Biochemist: The target is ribosome-binding factor A from Aquificota.

Target sequence: MKGGHRIERLQELFKEEISRMLVEGRIKDPGVGFVTITKVEVTRDLSFATVYFSVMGSEEEKEETLHALERAAGYIQGQMGRSIRVRKIPRLRFKVDKNLEHSLRIGELLQKIREKK

Starting binder: GKKDYKILRVPFEFEGNVFVGNVRVKKISKSEEKKAKKLIKELKKYIRVFVSELPKEEKSPEVIIAFMASAFKELLKENGFDVFINQ

Co-folded model of the target and the binder:
Amino acid sequence: MKGGHRIERLQELFKEEISRMLVEGRIKDPGVGFVTITKVEVTRDLSFATVYFSVMGSEEEKEETLHALERAAGYIQGQMGRSIRVRKIPRLRFKVDKNLEHSLRIGELLQKIREKK
Amino acid sequence: GKKDYKILRVPFEFEGNVFVGNVRVKKISKSEEKKAKKLIKELKKYIRVFVSELPKEEKSPEVIIAFMASAFKELLKENGFDVFINQ
Repeated sequence: MKGGHRIERLQELFKEEISRMLVEGRIKDPGVGFVTITKVEVTRDLSFATVYFSVMGSEEEKEETLHALERAAGYIQGQMGRSIRVRKIPRLRFKVDKNLEHSLRIGELLQKIREKK
Repeated sequence: GKKDYKILRVPFEFEGNVFVGNVRVKKISKSEEKKAKKLIKELKKYIRVFVSELPKEEKSPEVIIAFMASAFKELLKENGFDVFINQ
């Protein structure tokens, strides 16, 4: 049990740092739309980190956000190396976190906002 | 030109989760940008109240980001802003 927490804490630290960069506007690529980082998964040898994110939009808007994050990957990795003390900062890969089960509910919530206007 | 739009940044935090929106809006003046930023500020208050009232099982990051994106885009459009949907 104790041995398994080290990677999980590192994954949370990466998630927090990447989220901070987004909030602070440090990733200035205009292709970034509406996004939240949902989790980070790191390989056991620290070679790669897969950064999952949720994004709202058409398939084109999702691809645009993905490409923007991928263009920024080297910058993000470099910033993580300056703020997180580890022997190896993983190379970043970005992947959209699919969420199909919420689509109908979102439509309902939007309808309620229009009615309250 | 490359700067035919302004990007309005919308950071939002709720219950320990961080959400960021970047909305591209065509050709706006400085006064229109100021008005849009005021509107965004007020909308964040409404979104926070609305999300806080959702059932616990519906307060996922995925639902919140989708709601944010749709609400900001639609309300900006309703207030006369030309919002890019996609390319």

Structural biologist: Every structure and outcome here is a computed prediction rather than a measurement.

Biochemist: I85H changes a binder loop residue that only grazes the target's Glu61. Is the variant predicted to be weaker or stronger than the starting design?

Structural biologist: Stronger, so it becomes the running best. His85 has no lasting contact with the target, and neighbouring Asn86 loses its hold on Glu61. Elsewhere, binder Val18 and Asn22 gain packing against target Ser19 and Gly33. Any benefit seems indirect.

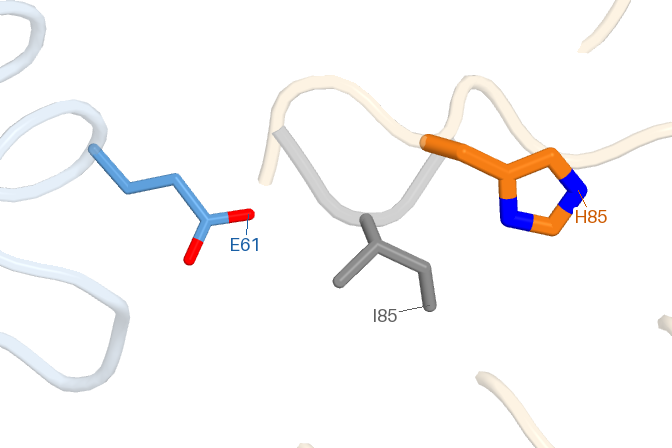
I85H near target Glu61, with the old side chain gray, the new one orange and target residues blue. Dashes in these pictures mark polar contacts in a single prediction; the text counts only contacts that most of the models share.

Biochemist: In E58R+I65V, loop residue Glu58 starts out brushing target Leu109, while Ile65, in the binder's second helix, rests on target Phe34, Val35 and Met56. Does the pair weaken the modelled interaction?

Structural biologist: Yes, it weakens it, and no reliable pose emerges. Arginine might repel the target's nearby Arg105, and valine might underfill the hydrophobic patch, but the effects cannot be separated.

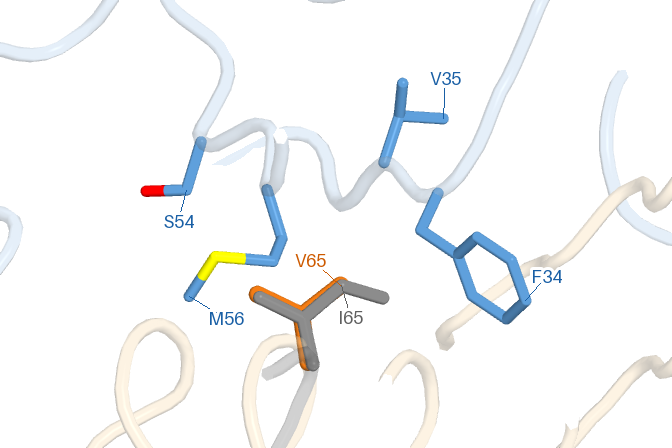
I65V with target Phe34, Val35, Ser54 and Met56.

Biochemist: Asn22, in the binder's second strand, packs against target Val32 and Gly33 and hydrogen-bonds to their backbone. Which is predicted to bind more strongly, N22W or the running best?

Structural biologist: The running best, by a wide margin. The variant cannot be placed with confidence. A bulky indole probably cannot reproduce the close fit and hydrogen bonding of a small amide against the target's backbone.

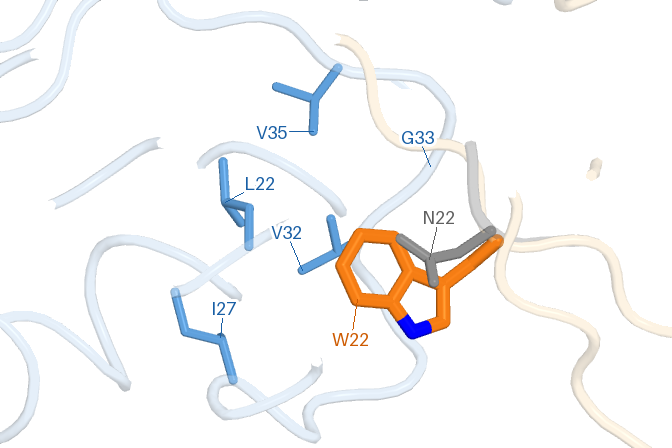
N22W with target residues including Val32 and Gly33.

Biochemist: Phe67, in the second helix, leans on the target's helical Ile113. Is F67L a favourable change for predicted binding?

Structural biologist: It is neutral, so it is not adopted here. Leu67 meets target Leu109 and Leu110 instead, while binder Glu62 and Asn86 pick up target Leu100 and Glu61. This aliphatic surface apparently does not need an aromatic partner.

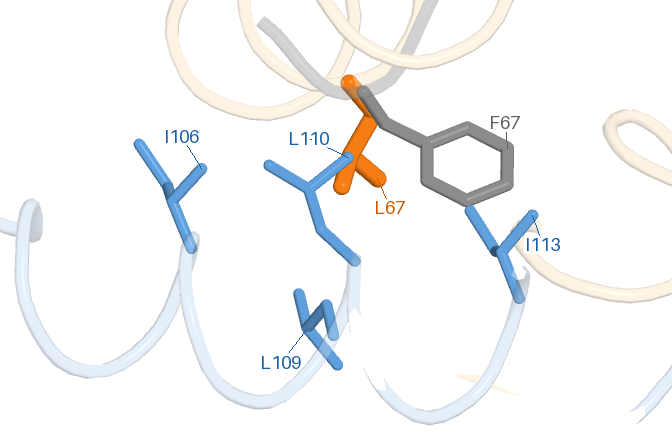
F67L with target Ile106, Leu109, Leu110 and Ile113.

Biochemist: Arg24, in the second strand, forms a salt bridge with target Glu64. Is the binder with R24F expected to be weaker or stronger?

Structural biologist: Much weaker, with no dependable pose. Phenylalanine cannot pair with a carboxylate, and putting a rigid nonpolar ring in place of a flexible cation is the likely cost.

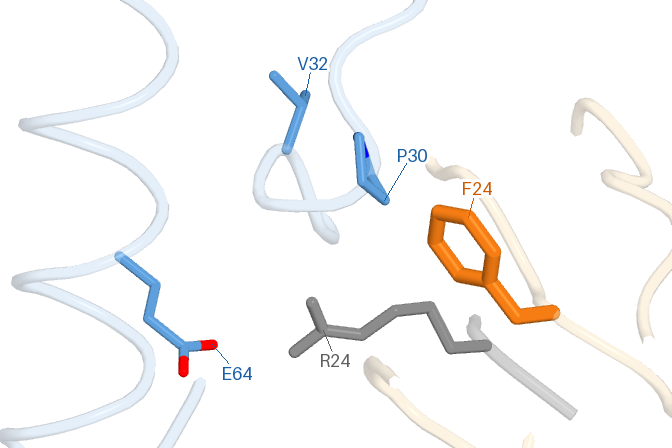
R24F with target Pro30, Val32 and Glu64.

Biochemist: N22D+F67Y alters the asparagine bonded to the backbone of target Val32 and Gly33, and the phenylalanine on target Ile113. Does that weaken the predicted interaction?

Structural biologist: Yes, severely, and the binder's placement becomes uncertain. Aspartate lacks the amide's hydrogen-bond donor and adds a charge near target Asp29, while tyrosine brings a hydroxyl to a hydrophobic surface. Either or both could be responsible.

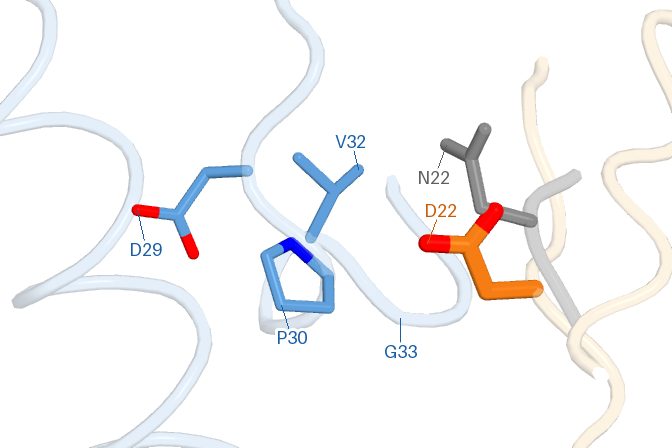
N22D with target Asp29, Pro30, Val32 and Gly33.

Biochemist: Phe50, in the binder's first helix, lies against target Leu109 and Ile113. How does F50L rank against the running best?

Structural biologist: They look equivalent in the prediction, so the running best stays. Leu50 retains only Ile113, and binder Phe67 gains target Leu110. The large ring at position 50 seems dispensable.

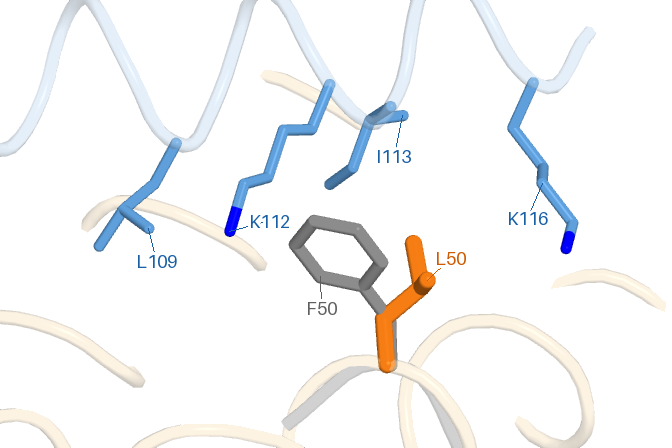
F50L with target Leu109, Lys112, Ile113 and Lys116.

Biochemist: Val63, in the second helix, sits against target His102. Does the prediction favour V63N?

Structural biologist: No, it is unfavourable, and there is no trustworthy pose. Target Leu100, Ile106 and Leu109 surround this site, so an amide would probably give up water without finding good hydrogen-bond partners.

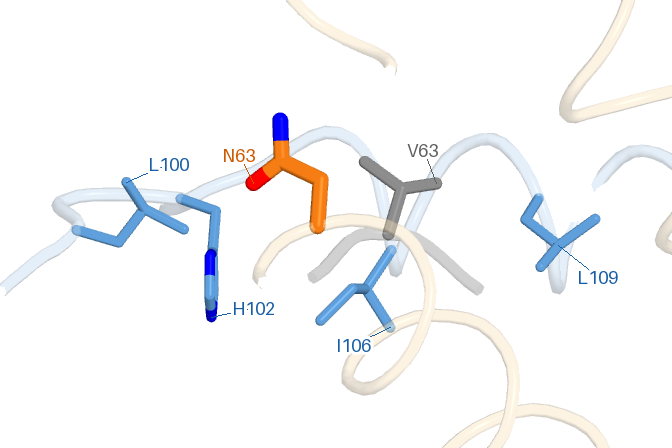
V63N with target Leu100, His102, Ile106 and Leu109.

Biochemist: R24Y replaces the arginine paired with target Glu64. Is predicted binding weaker or stronger?

Structural biologist: Weaker, and the pose is unresolved. Tyrosine can donate a hydrogen bond but has no positive charge. Both aromatic replacements lose ground, which suggests that arginine's charge or flexibility matters here.

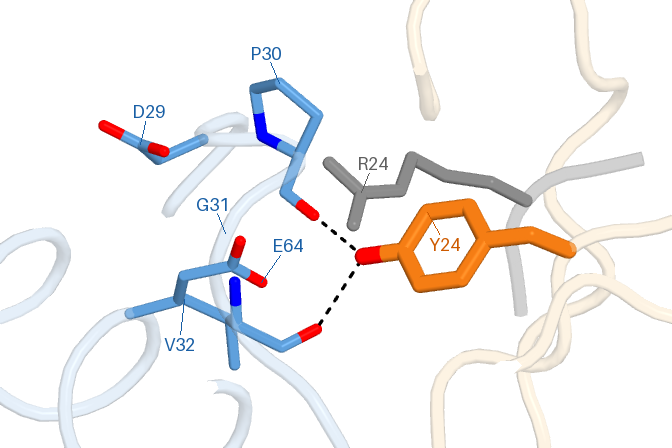
R24Y with target residues including Pro30, Val32 and Glu64.

Biochemist: F50Q+F67L replaces two binder rings: Phe50 on target Leu109 and Ile113, and Phe67 on Ile113. Does this weaken the modelled interaction?

Structural biologist: No, it tightens, and both mutations join I85H in the running best. Leu67 keeps Ile113, while Gln50 makes no persistent target contact. F67L alone was neutral, so the gain seems to need glutamine, by itself or with leucine. The contacts do not show why.

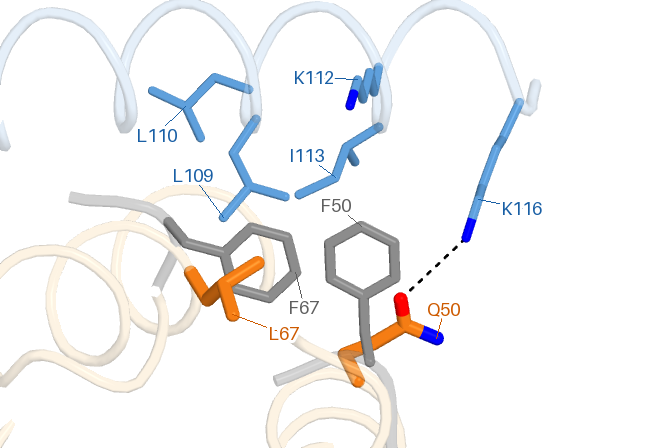
F50Q+F67L with target Leu109, Leu110, Lys112, Ile113 and Lys116.

Biochemist: The binder's Glu58 now lightly touches target Arg105. Which is expected to bind more strongly, E58I or the running best?

Structural biologist: The running best. Ile58 does pack against target Arg105 and Leu109, but that probably fails to make up for losing a negative charge beside the arginine. The earlier setback with the pair containing E58R fits this reading, without proving it.

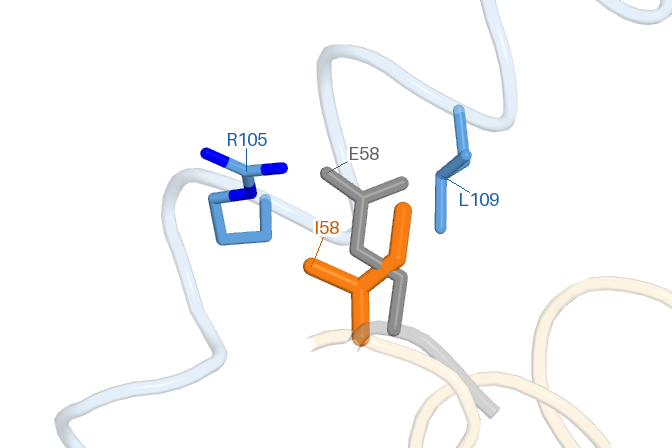
E58I with target Arg105 and Leu109.

Biochemist: Ala69, in the second helix, nestles against target Phe34 and Met56. Is A69I favourable for computed binding?

Structural biologist: No, it is strongly unfavourable, and no convincing pose remains. Isoleucine matches the hydrophobic surroundings, but its branching next to the backbone probably takes up more room than this close approach allows.

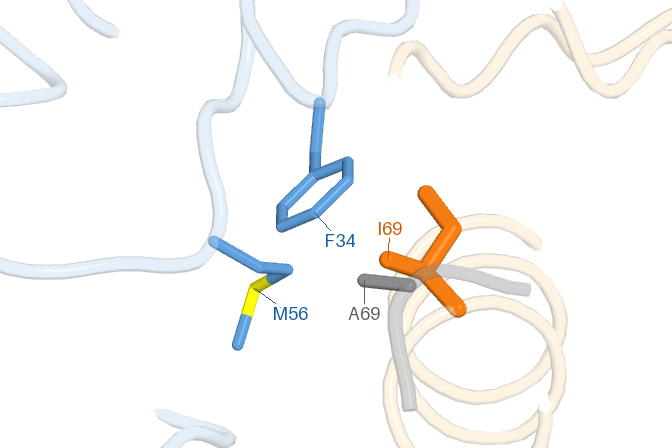
A69I with target Phe34 and Met56.

Biochemist: Val18, in the second strand, touches target Ser19 and Val23, and its backbone hydrogen-bonds to target Thr36. Is the binder with V18L predicted to be weaker or stronger?

Structural biologist: Stronger, and V18L is carried forward. Leu18 has the same partners and keeps the backbone bond. Its longer side chain may fit more snugly against the target's helix, though no new contact explains the gain.

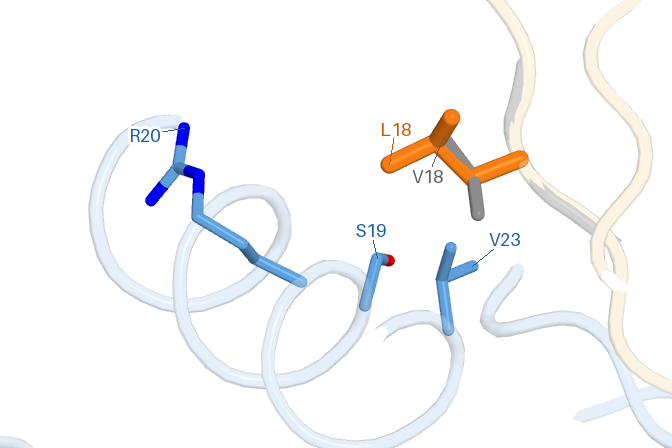
V18L with target Ser19, Arg20 and Val23.

Biochemist: A69R replaces the alanine against target Phe34 and Met56. Does it weaken the predicted interaction?

Structural biologist: Yes, it does. Arg69 keeps both partners, reaches target Gly57 and forms a salt bridge with target Glu61. Binder Arg24 and Tyr46 also gain contacts, while Val63 loses target Leu109. A flexible chain may escape the tight space more easily than isoleucine, but both results suggest that small is preferable.

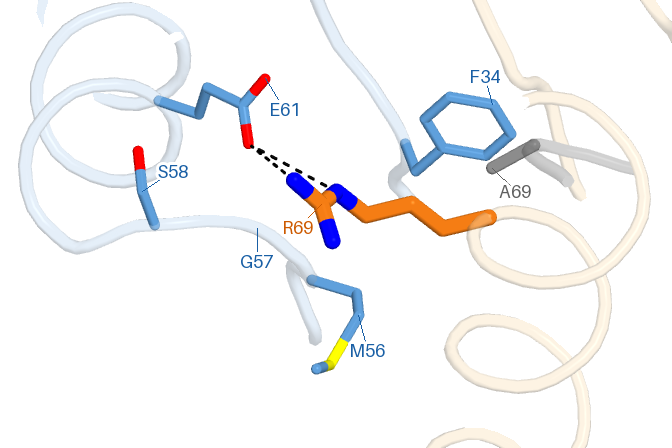
A69R with target Phe34, Met56, Gly57, Ser58 and Glu61.

Biochemist: In Y5Q+V20A, first-strand Tyr5 starts on target Pro30. Second-strand Val20 packs against target Leu22 and Val23 and pairs its backbone with target Val35. How does the variant rank against the running best?

Structural biologist: The running best is predicted to bind far more strongly. Gln5 leaves Pro30, while Ala20 keeps its partners with less bulk to offer them. Binder Val10 and Tyr46 gain contacts, and Val63 and Asn86 lose some. Reduced nonpolar packing is a plausible cause, but neither mutation can be singled out.

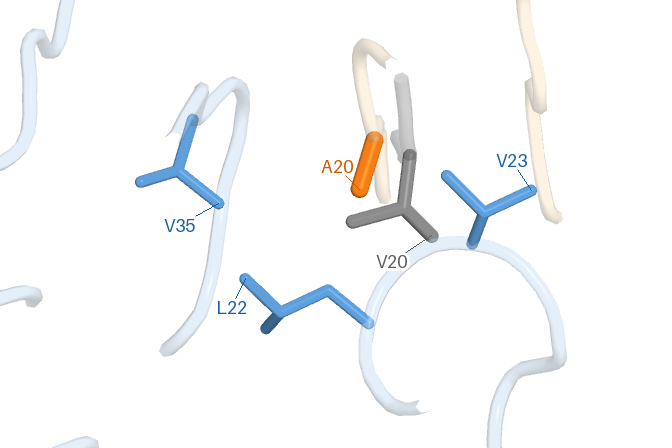
V20A with target Leu22, Val23 and Val35.

Biochemist: The binder's Ile65 rests on target Phe34, Val35 and Met56. Is I65L a favourable change in the model?

Structural biologist: Yes, favourable, and it enters the running best. Leu65 keeps Phe34 and Val35 and trades Met56 for target Thr36, Ser54 and Val55. Binder Glu74 gains a salt bridge with target Arg114, and binder Glu62 no longer sits near the like-charged target Asp97, although Ala69 and Lys73 shed some packing. Leucine branches farther out than isoleucine, which probably lets it spread across the target's strands.

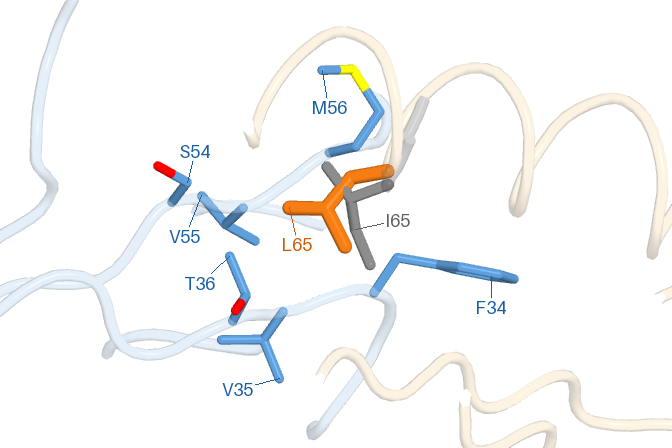
I65L with target Phe34, Val35, Thr36, Ser54, Val55 and Met56.

Biochemist: L54I+K73R changes a loop leucine on target Leu109 and a second-helix lysine salt-bridged to target Glu61. Is modelled binding weaker or stronger?

Structural biologist: Neither, so the pair is not kept. Ile54 still meets Leu109, Arg73 preserves the salt bridge, and binder Asn86 adds a hydrogen bond to target Glu64. Both mutations conserve the original chemistry, which probably explains the tie.

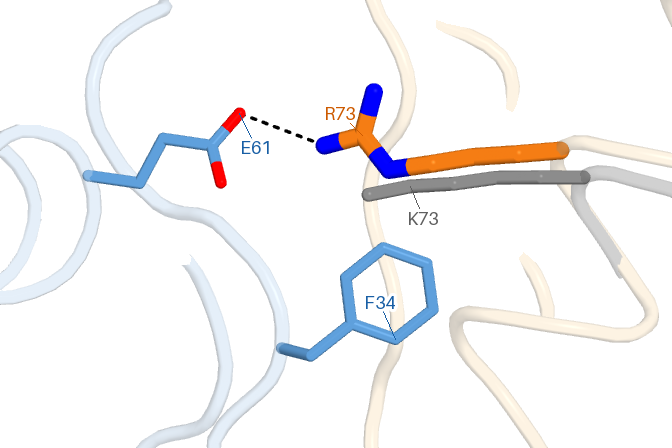
K73R with target Phe34 and Glu61.

Biochemist: Glu62, early in the second helix, lies against target His102. Does E62L weaken the computed interaction?

Structural biologist: No, it is essentially unaffected, and glutamate stays. Leu62 packs against target Met56 and Leu100 instead. The new hydrophobic contacts may simply offset the one given up.

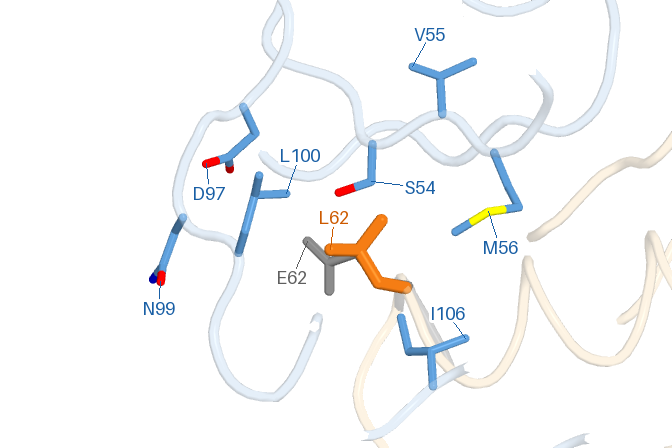
E62L with target residues including Met56, Asp97 and Leu100.

Biochemist: Glu53, in the first helix, only skims target Lys116. Which is predicted to bind more strongly, E53A or the running best?

Structural biologist: Neither; they look equivalent, and the running best stands. Ala53 has no sustained target contact. The glancing encounter between opposite charges apparently contributes little.

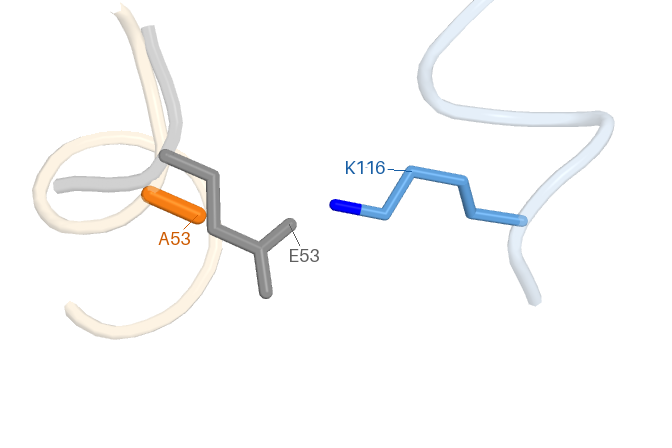
E53A with target Lys116.

Biochemist: Which design comes out best overall?

Structural biologist: The one carrying V18L+F50Q+I65L+F67L+I85H. It is predicted to bind far better than the starting design, with a confidently modelled interface.

Final binder: GKKDYKILRVPFEFEGNLFVGNVRVKKISKSEEKKAKKLIKELKKYIRVQVSELPKEEKSPEVILALMASAFKELLKENGFDVFHNQ

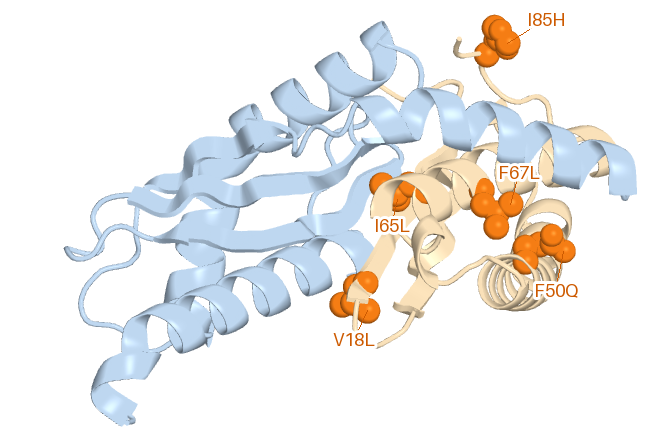
The whole final complex, with the target pale blue, the binder pale orange and side chains that differ from the start as orange spheres.

Biochemist: What does this target want from a binder?

Structural biologist: The predictions favour a strand and a helix meeting around the target's Phe34 to Thr36 segment. The binder's strand bonds to the backbone of target Gly33, Val35 and Thr36. It does best with leucine at 18 and nonpolar bulk at 20, facing target Val23, and a small amide at 22. Arginine is preferred to aromatics at 24, although its salt bridge is absent from the final model.

On the second helix, the predictions favour leucine at 65 across the target's strands, a small alanine at 69 against target Phe34, and a nonpolar residue at 63 by target Ile106. Around that core, binder Glu58, Lys73 and Glu74 complement target Arg105, Glu61 and Arg114. Binder positions 53, 62 and 67 tolerate some change, and the retained polar residues at 50 and 85 make no steady target contact.

The predictions argue against bulk at 22 or 69, polarity at 63, losing the acid at 58, and trimming 5 and 20 together. Extra contacts alone do not ensure better predicted binding; shape and charge have to suit the site.